Researcher: The target is the putative pre-16S rRNA nuclease from Myxococcota, and the binder is a nanobody, numbered sequentially along its chain.
Target sequence: MRRLGIDHGERRVGLALSDETGTFAHPFETWDRKDPKQLVARIAELVEREEVGEIVVGLPLHLDGREGASARRARKLAEALRERTGRPVILWDERLSSLAAERALREGGVKAKDQKGLVDRVAAALLLSSYLDSRQEP
Starting nanobody, the first parent sequence: QVQLVESGGGLVQAGGSLRLSCAASRSDLNLFIMGWYRQAPGKQRELVADINSFGKPNYADSVKGRFTIARDNAKNTAYLQMNSLKPEDTAVYYCNAIFFRRGLEVLWGQGTQVTVSS
Structures and effects alike are outputs of computer prediction, and no experiment has confirmed any of them. The first step is I98→R + L104→I, both in CDR3. What do the old residues touch, and what follows?

Modeller: I98 packs against the target's L105 and L118, while L104 sits on A104, V122 and L126. The pair is predicted to be strongly deleterious, so the parent sequence stays. The model finds no dependable placement for the variant. Arginine's charge probably suits the nonpolar surface at L105 and L118 poorly, though the two substitutions aren't separated.

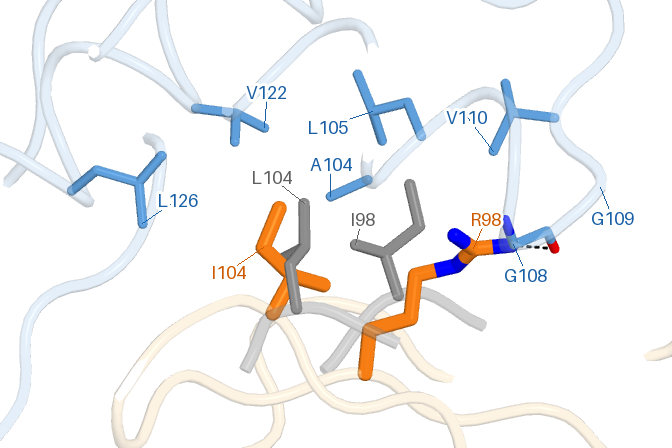
I98→R and L104→I, with old side chains gray, new ones orange, and target residues including A104, L105, V122 and L126 blue. Each close-up shows one of several predicted models, with close polar atoms joined by dashes; the text follows the consensus of the predictions, so the two can differ.

Researcher: Next, F32→D + D50→Q + N52→F. What is at stake there?

Modeller: F32 in CDR1 packs on P27 and A125. In CDR2, D50 forms a salt bridge with R121, and the N52 side chain hydrogen-bonds to the backbone of P27 and F28. Together the changes are predicted to be strongly deleterious, and none is kept. Again the pose is unreliable. One likely contributor is aspartate 32, which brings charge to a nonpolar contact.

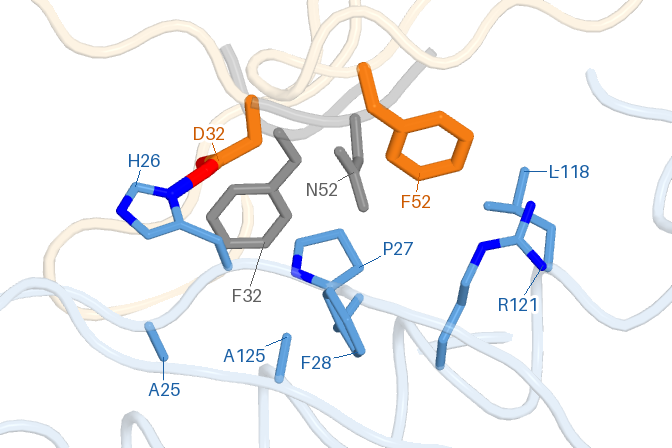
F32→D and N52→F, shown near the target's P27, F28 and A125.

Researcher: Take I98→A alone, then. The isoleucine contacts L105 and L118; does alanine suffice?

Modeller: This single substitution is predicted to be strongly deleterious, and the parent sequence is unchanged. No trustworthy docked arrangement emerges. Alanine is nonpolar too, so the shortfall is probably one of size: it offers much less surface to the two leucines.

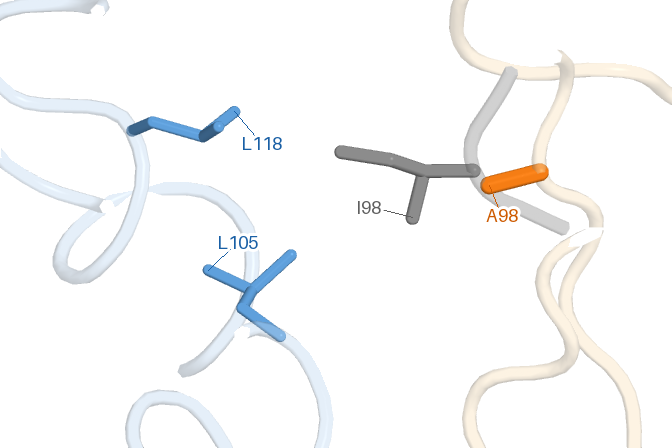
I98→A, shown beside the target's L105 and L118.

Researcher: The following step is N52→T + I98→L + R101→E. N52 and I98 have the contacts already described. Does R101 touch anything?

Modeller: R101, in CDR3, has no steady target contact. The trio is predicted to be strongly beneficial, and all three substitutions enter the parent sequence. T52 packs on P27 and F28 instead of hydrogen-bonding to their backbone, L98 keeps L105 but not L118, and E101 still touches nothing steadily. K56 now packs on E29 as well as pairing with its charge. These contacts don't clearly explain so large a gain, and the credit can't be divided.

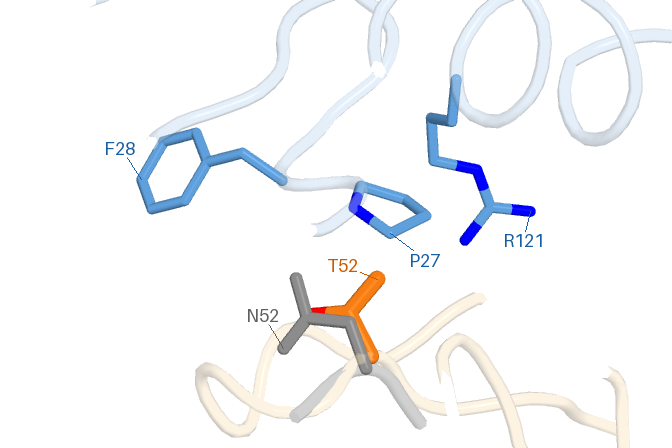
N52→T, shown with the target's P27, F28 and R121.

Researcher: On that new parent sequence, F100→L. What does F100 do?

Modeller: It packs on the target's L126 from CDR3. The substitution is predicted to be neutral and isn't carried forward. L100 packs on L126 as well, which suggests that a nonpolar side chain is enough here without an aromatic ring.

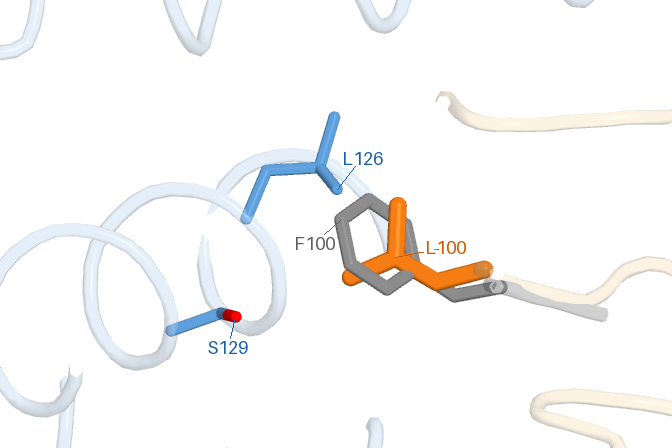
F100→L, shown near the target's L126 and S129.

Researcher: And N96→K + L104→W?

Modeller: N96 only grazes V110, while L104 packs on A104 and V122. The combination is predicted to be strongly deleterious, and the parent sequence stands. The model can't place this variant with confidence. Tryptophan may be too bulky for the space leucine fills, but the lysine came with it, so the cause remains open.

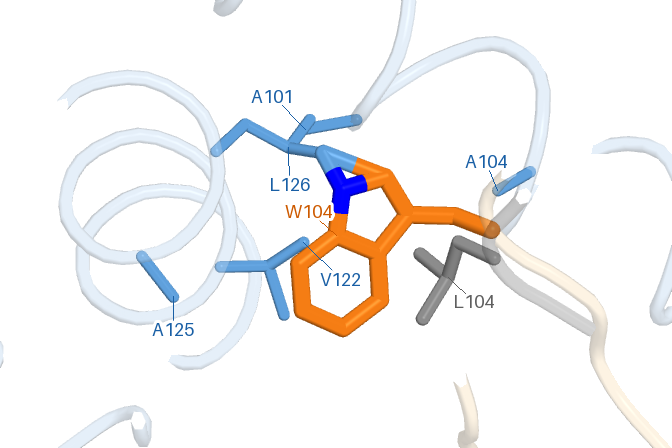
L104→W, shown among target residues A104, V122, A125 and L126.

Researcher: Now three nonpolar residues change: I33→Y + F54→W + F100→M.

Modeller: I33 touches P27 and L118; F54 covers L17, H26, P27 and F28; F100 rests on L126. The outcome is predicted to be neutral, and nothing is adopted. The binder shifts on the target. Y33 now meets V110, A112 and L118, W54 meets P27, L118 and R121, and M100 meets P27, A125 and L126. Y37 gains a side-chain hydrogen bond to the backbone of K111 but loses its packing on D114, and R45 loses its backbone hydrogen bond to K113. Gains and losses may roughly cancel.

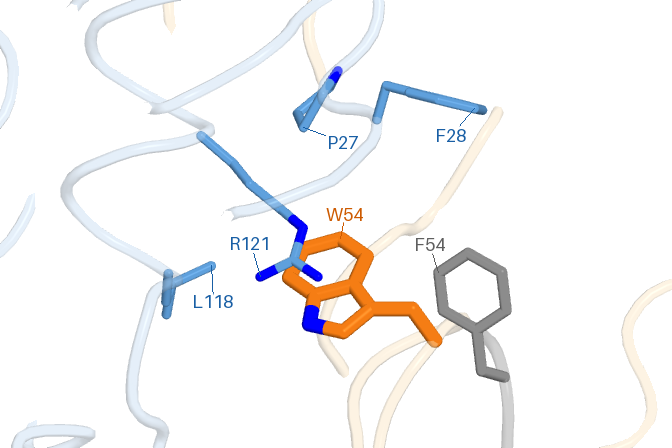
F54→W, with the old binder laid onto the new pose, near the target's P27, F28, L118 and R121.

Researcher: What about S53→D + N58→L in CDR2?

Modeller: S53 hydrogen-bonds to H26 and packs on it, whereas N58 makes only marginal contact with R121. The pair is predicted to be strongly deleterious, so neither is retained. D53 preserves both interactions with H26, and L58 remains marginal. Elsewhere, F32 loses A125 and F54 loses P27. Those losses may matter, but the contacts don't fully account for the size of the drop.

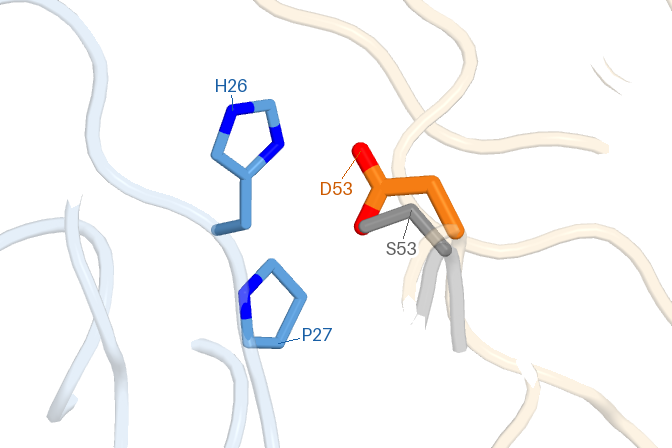
S53→D, shown beside the target's H26 and P27.

Researcher: Then L31→T + K56→V + N96→D?

Modeller: L31 lightly touches H26, K56 packs on F28 and E29 while pairing with E29's charge, and N96 grazes V110. This step is predicted to be strongly deleterious, leaving the parent sequence as it was. V56 still packs on F28 and E29 without the salt bridge; T31 and D96 have no steady contact. L47 also loses its backbone hydrogen bond to D114. The contacts don't show which substitution is responsible.

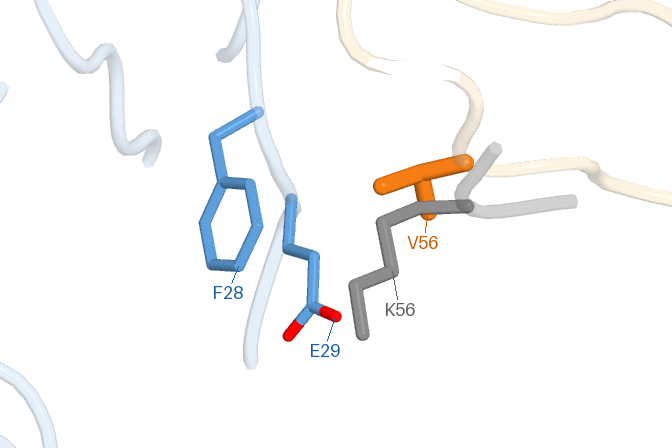
K56→V, shown near the target's F28 and E29.

Researcher: L104→E comes alone. The leucine packs on A104 and V122; how does glutamate fare?

Modeller: It is predicted to be strongly deleterious, and leucine remains. E104 makes no steady contact, even though L98 gains L118 and F100 gains A104 and V122. A charged side chain is probably a poor match for this nonpolar surface.

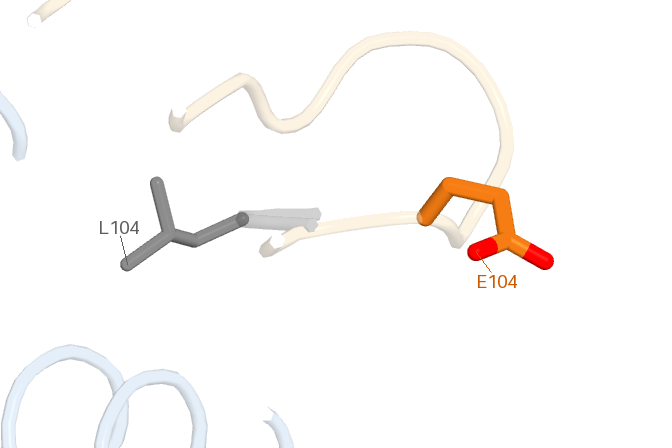
L104→E, with the old binder laid onto the new pose and no target residue close enough to be drawn.

Researcher: Back to CDR1 with F32→W. F32 packs on P27 and A125. What does the larger aromatic do?

Modeller: The substitution is predicted to be beneficial, and W32 joins the parent sequence. Its side chain hydrogen-bonds to the backbone of A25 and packs on H26, P27, A125 and L126. L47 loses packing on D114, and L104 loses V122. Tryptophan likely helps by combining a broad aromatic surface with a polar group.

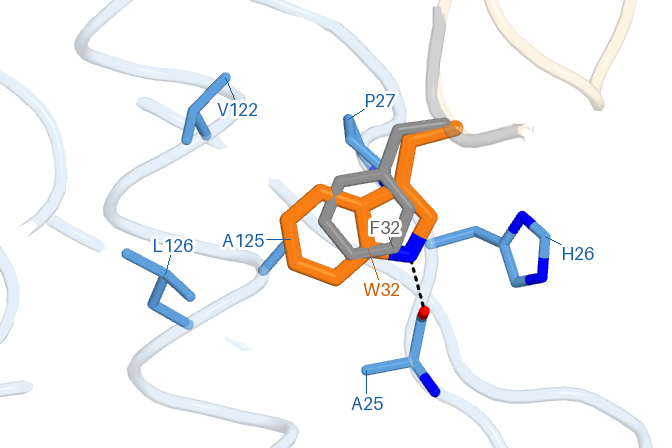
F32→W, shown with the target's A25, H26, P27, A125 and L126.

Researcher: With W32 in place, D50→Y + F54→S?

Modeller: D50 holds the salt bridge to R121, and F54 packs on L17, H26, P27 and F28. Together the changes are predicted to be strongly deleterious, and both are dropped. The predicted pose can't be relied on. Serine is far smaller than phenylalanine and probably leaves much of that surface uncovered, though the loss of D50's charge may also contribute.

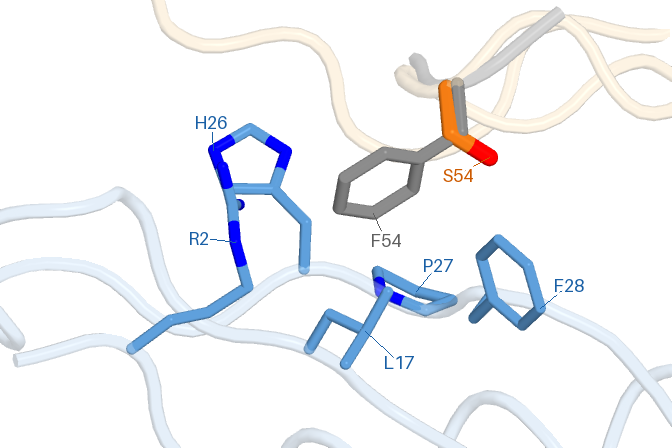
F54→S, laid onto the earlier design's pose, near the target's L17, H26, P27 and F28.

Researcher: Another combination: D50→Q + F100→M + L104→G.

Modeller: D50 pairs with R121, F100 packs on L126, and L104 now packs on A104 and L105. The trio is predicted to be strongly deleterious; the parent sequence doesn't change. Once more, the model offers no convincing pose. Glycine has no side chain to replace leucine's packing, a plausible part of the problem, but the three effects remain tangled.

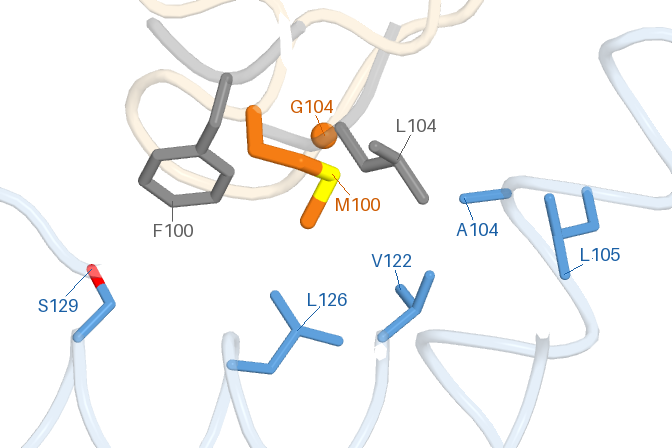
F100→M and L104→G, shown among target residues A104, L105, V122 and L126.

Researcher: K56→I by itself: does removing the charge opposite E29 matter?

Modeller: K56 both packs on F28 and E29 and forms the salt bridge. Replacing it is predicted to be neutral, so lysine stays for now. I56 still packs on F28 and E29, though T52 loses P27. The retained packing may offset the missing charge pair.

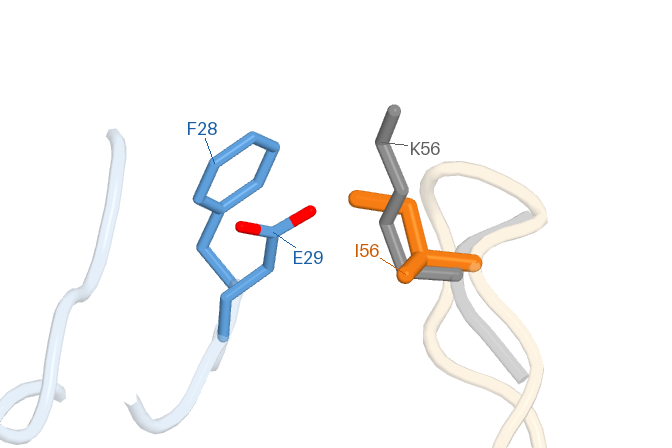
K56→I, shown beside the target's F28 and E29.

Researcher: N30→V, where the asparagine hydrogen-bonds to H26?

Modeller: This, too, is predicted to be neutral, and it isn't adopted. V30 packs on H26 instead. T52 gains a side-chain hydrogen bond to the backbone of F28, while S53 no longer packs on H26. Nonpolar contact probably compensates for the lost hydrogen bond.

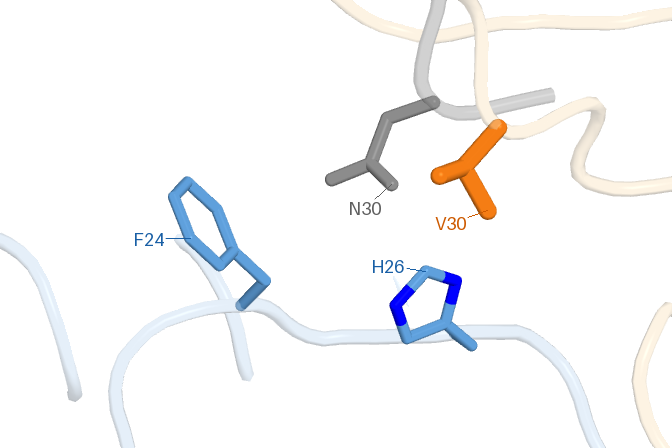
N30→V, shown near the target's F24 and H26.

Researcher: Consider T52→I + K56→R + N58→H.

Modeller: T52 packs on P27 and F28, K56 has its contacts with F28 and E29, and N58 barely reaches R121. The set is predicted to be strongly deleterious, and none is kept. I52 retains only F28; R56 keeps the salt bridge but no longer packs on F28; H58 stays marginal. W32 loses H26, F54 loses P27, and L47 loses its backbone hydrogen bond to D114. Looser packing may contribute, but no single substitution can be blamed.

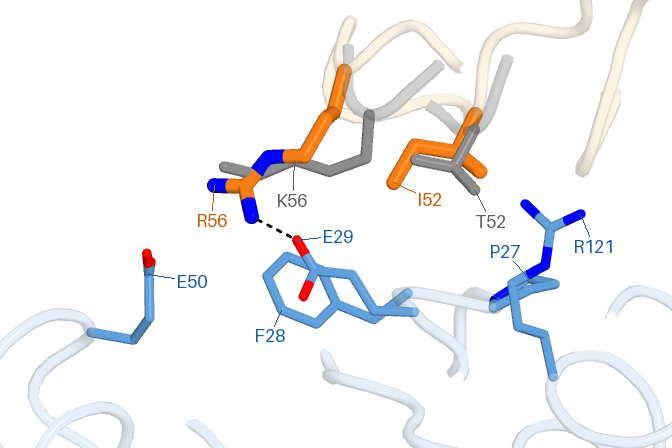
T52→I and K56→R, shown with the target's P27, F28, E29 and R121.

Researcher: And I33→F + S53→P?

Modeller: I33 packs on P27 and L118, and S53 hydrogen-bonds to H26 and packs on it. The pair is predicted to be strongly deleterious, so the parent sequence holds. F33 keeps both contacts and adds R121, while P53 only packs on H26. D50 gains a hydrogen bond to Q115, but Y37 loses D114, Q44 loses K113, and R45 loses its backbone hydrogen bond to K113. Proline lacks serine's hydroxyl, which may be part of the cause.

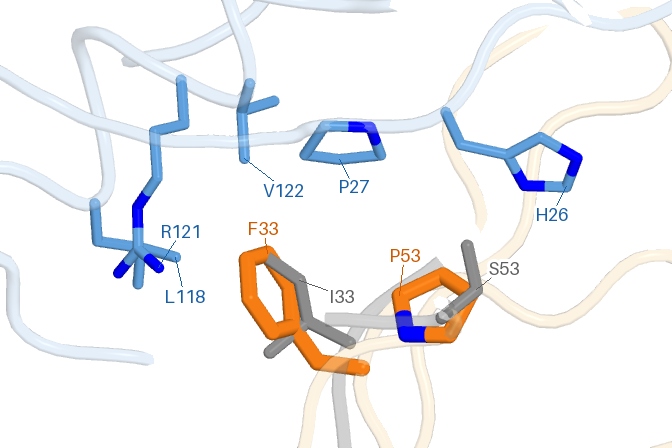
I33→F and S53→P, shown near the target's H26, P27, L118 and R121.

Researcher: K56→I returns, now paired with F99→I. Does F99 touch the target?

Modeller: Not steadily; K56 has the contacts already given. The pair is predicted to be beneficial, and both substitutions enter the parent sequence. I56 packs on F28 and E29, I99 still has no steady contact, F100 gains S129, and T52 loses P27. Since K56→I alone is predicted to be neutral on the same parent, the gain seems to need F99→I, alone or in combination. The contacts don't show why.

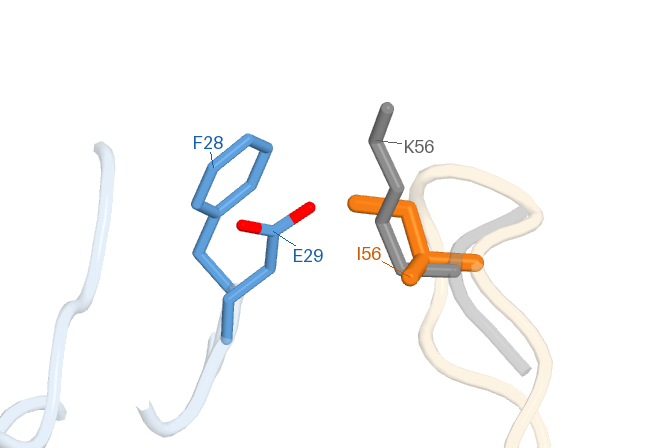
K56→I, shown with the target's F28 and E29.

Researcher: Which sequence stands at the end, and what separates it from the start?

Modeller: The overall best carries F32→W, N52→T, K56→I, I98→L, F99→I and R101→E. Together they are predicted to be strongly beneficial relative to the start, with a confidently modelled interface.
Final sequence: QVQLVESGGGLVQAGGSLRLSCAASRSDLNLWIMGWYRQAPGKQRELVADITSFGIPNYADSVKGRFTIARDNAKNTAYLQMNSLKPEDTAVYYCNALIFERGLEVLWGQGTQVTVSS

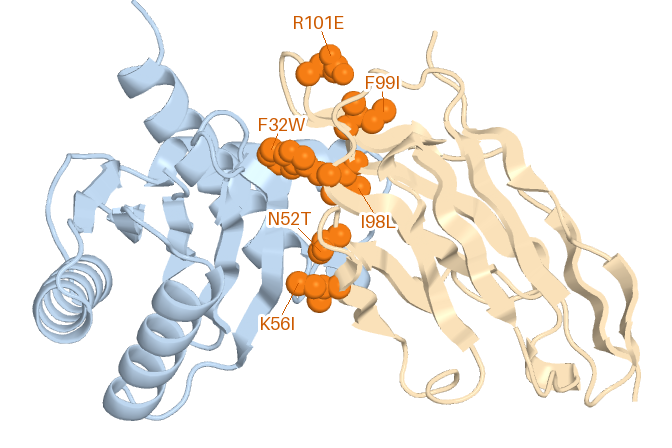
The whole final complex, with the target pale blue, the binder pale orange, and the side chains that differ from the start as orange spheres.

Researcher: What, then, does this target want from a binder?

Modeller: The predictions favor a broad aromatic at position 32, where tryptophan covers H26, P27, A125 and L126 and reaches the backbone of A25. They favor sizeable nonpolar side chains in CDR3: leucine at 98 against L105, where alanine falls short, and leucine at 104 against A104, where glutamate fails on its own. Position 100 needs nonpolar contact with L126 but accepts leucine as well as phenylalanine.

In CDR2, F54 covers L17, H26, P27 and F28. Tryptophan is tolerated there in a neutral combination, whereas serine appears only in a deleterious one. Keeping D50 opposite R121 and S53 against H26 looks prudent, although their replacements were never tested alone. Position 56 can exchange its charge for isoleucine's packing on F28 and E29, and position 30 accepts either asparagine or valine beside H26.

What to avoid is charge in the nonpolar patch, most clearly at 104, and side chains too small to fill it, most clearly at 98. The benefits tied to T52, L98 and E101, and to I99, come from combinations, so their separate shares remain unknown.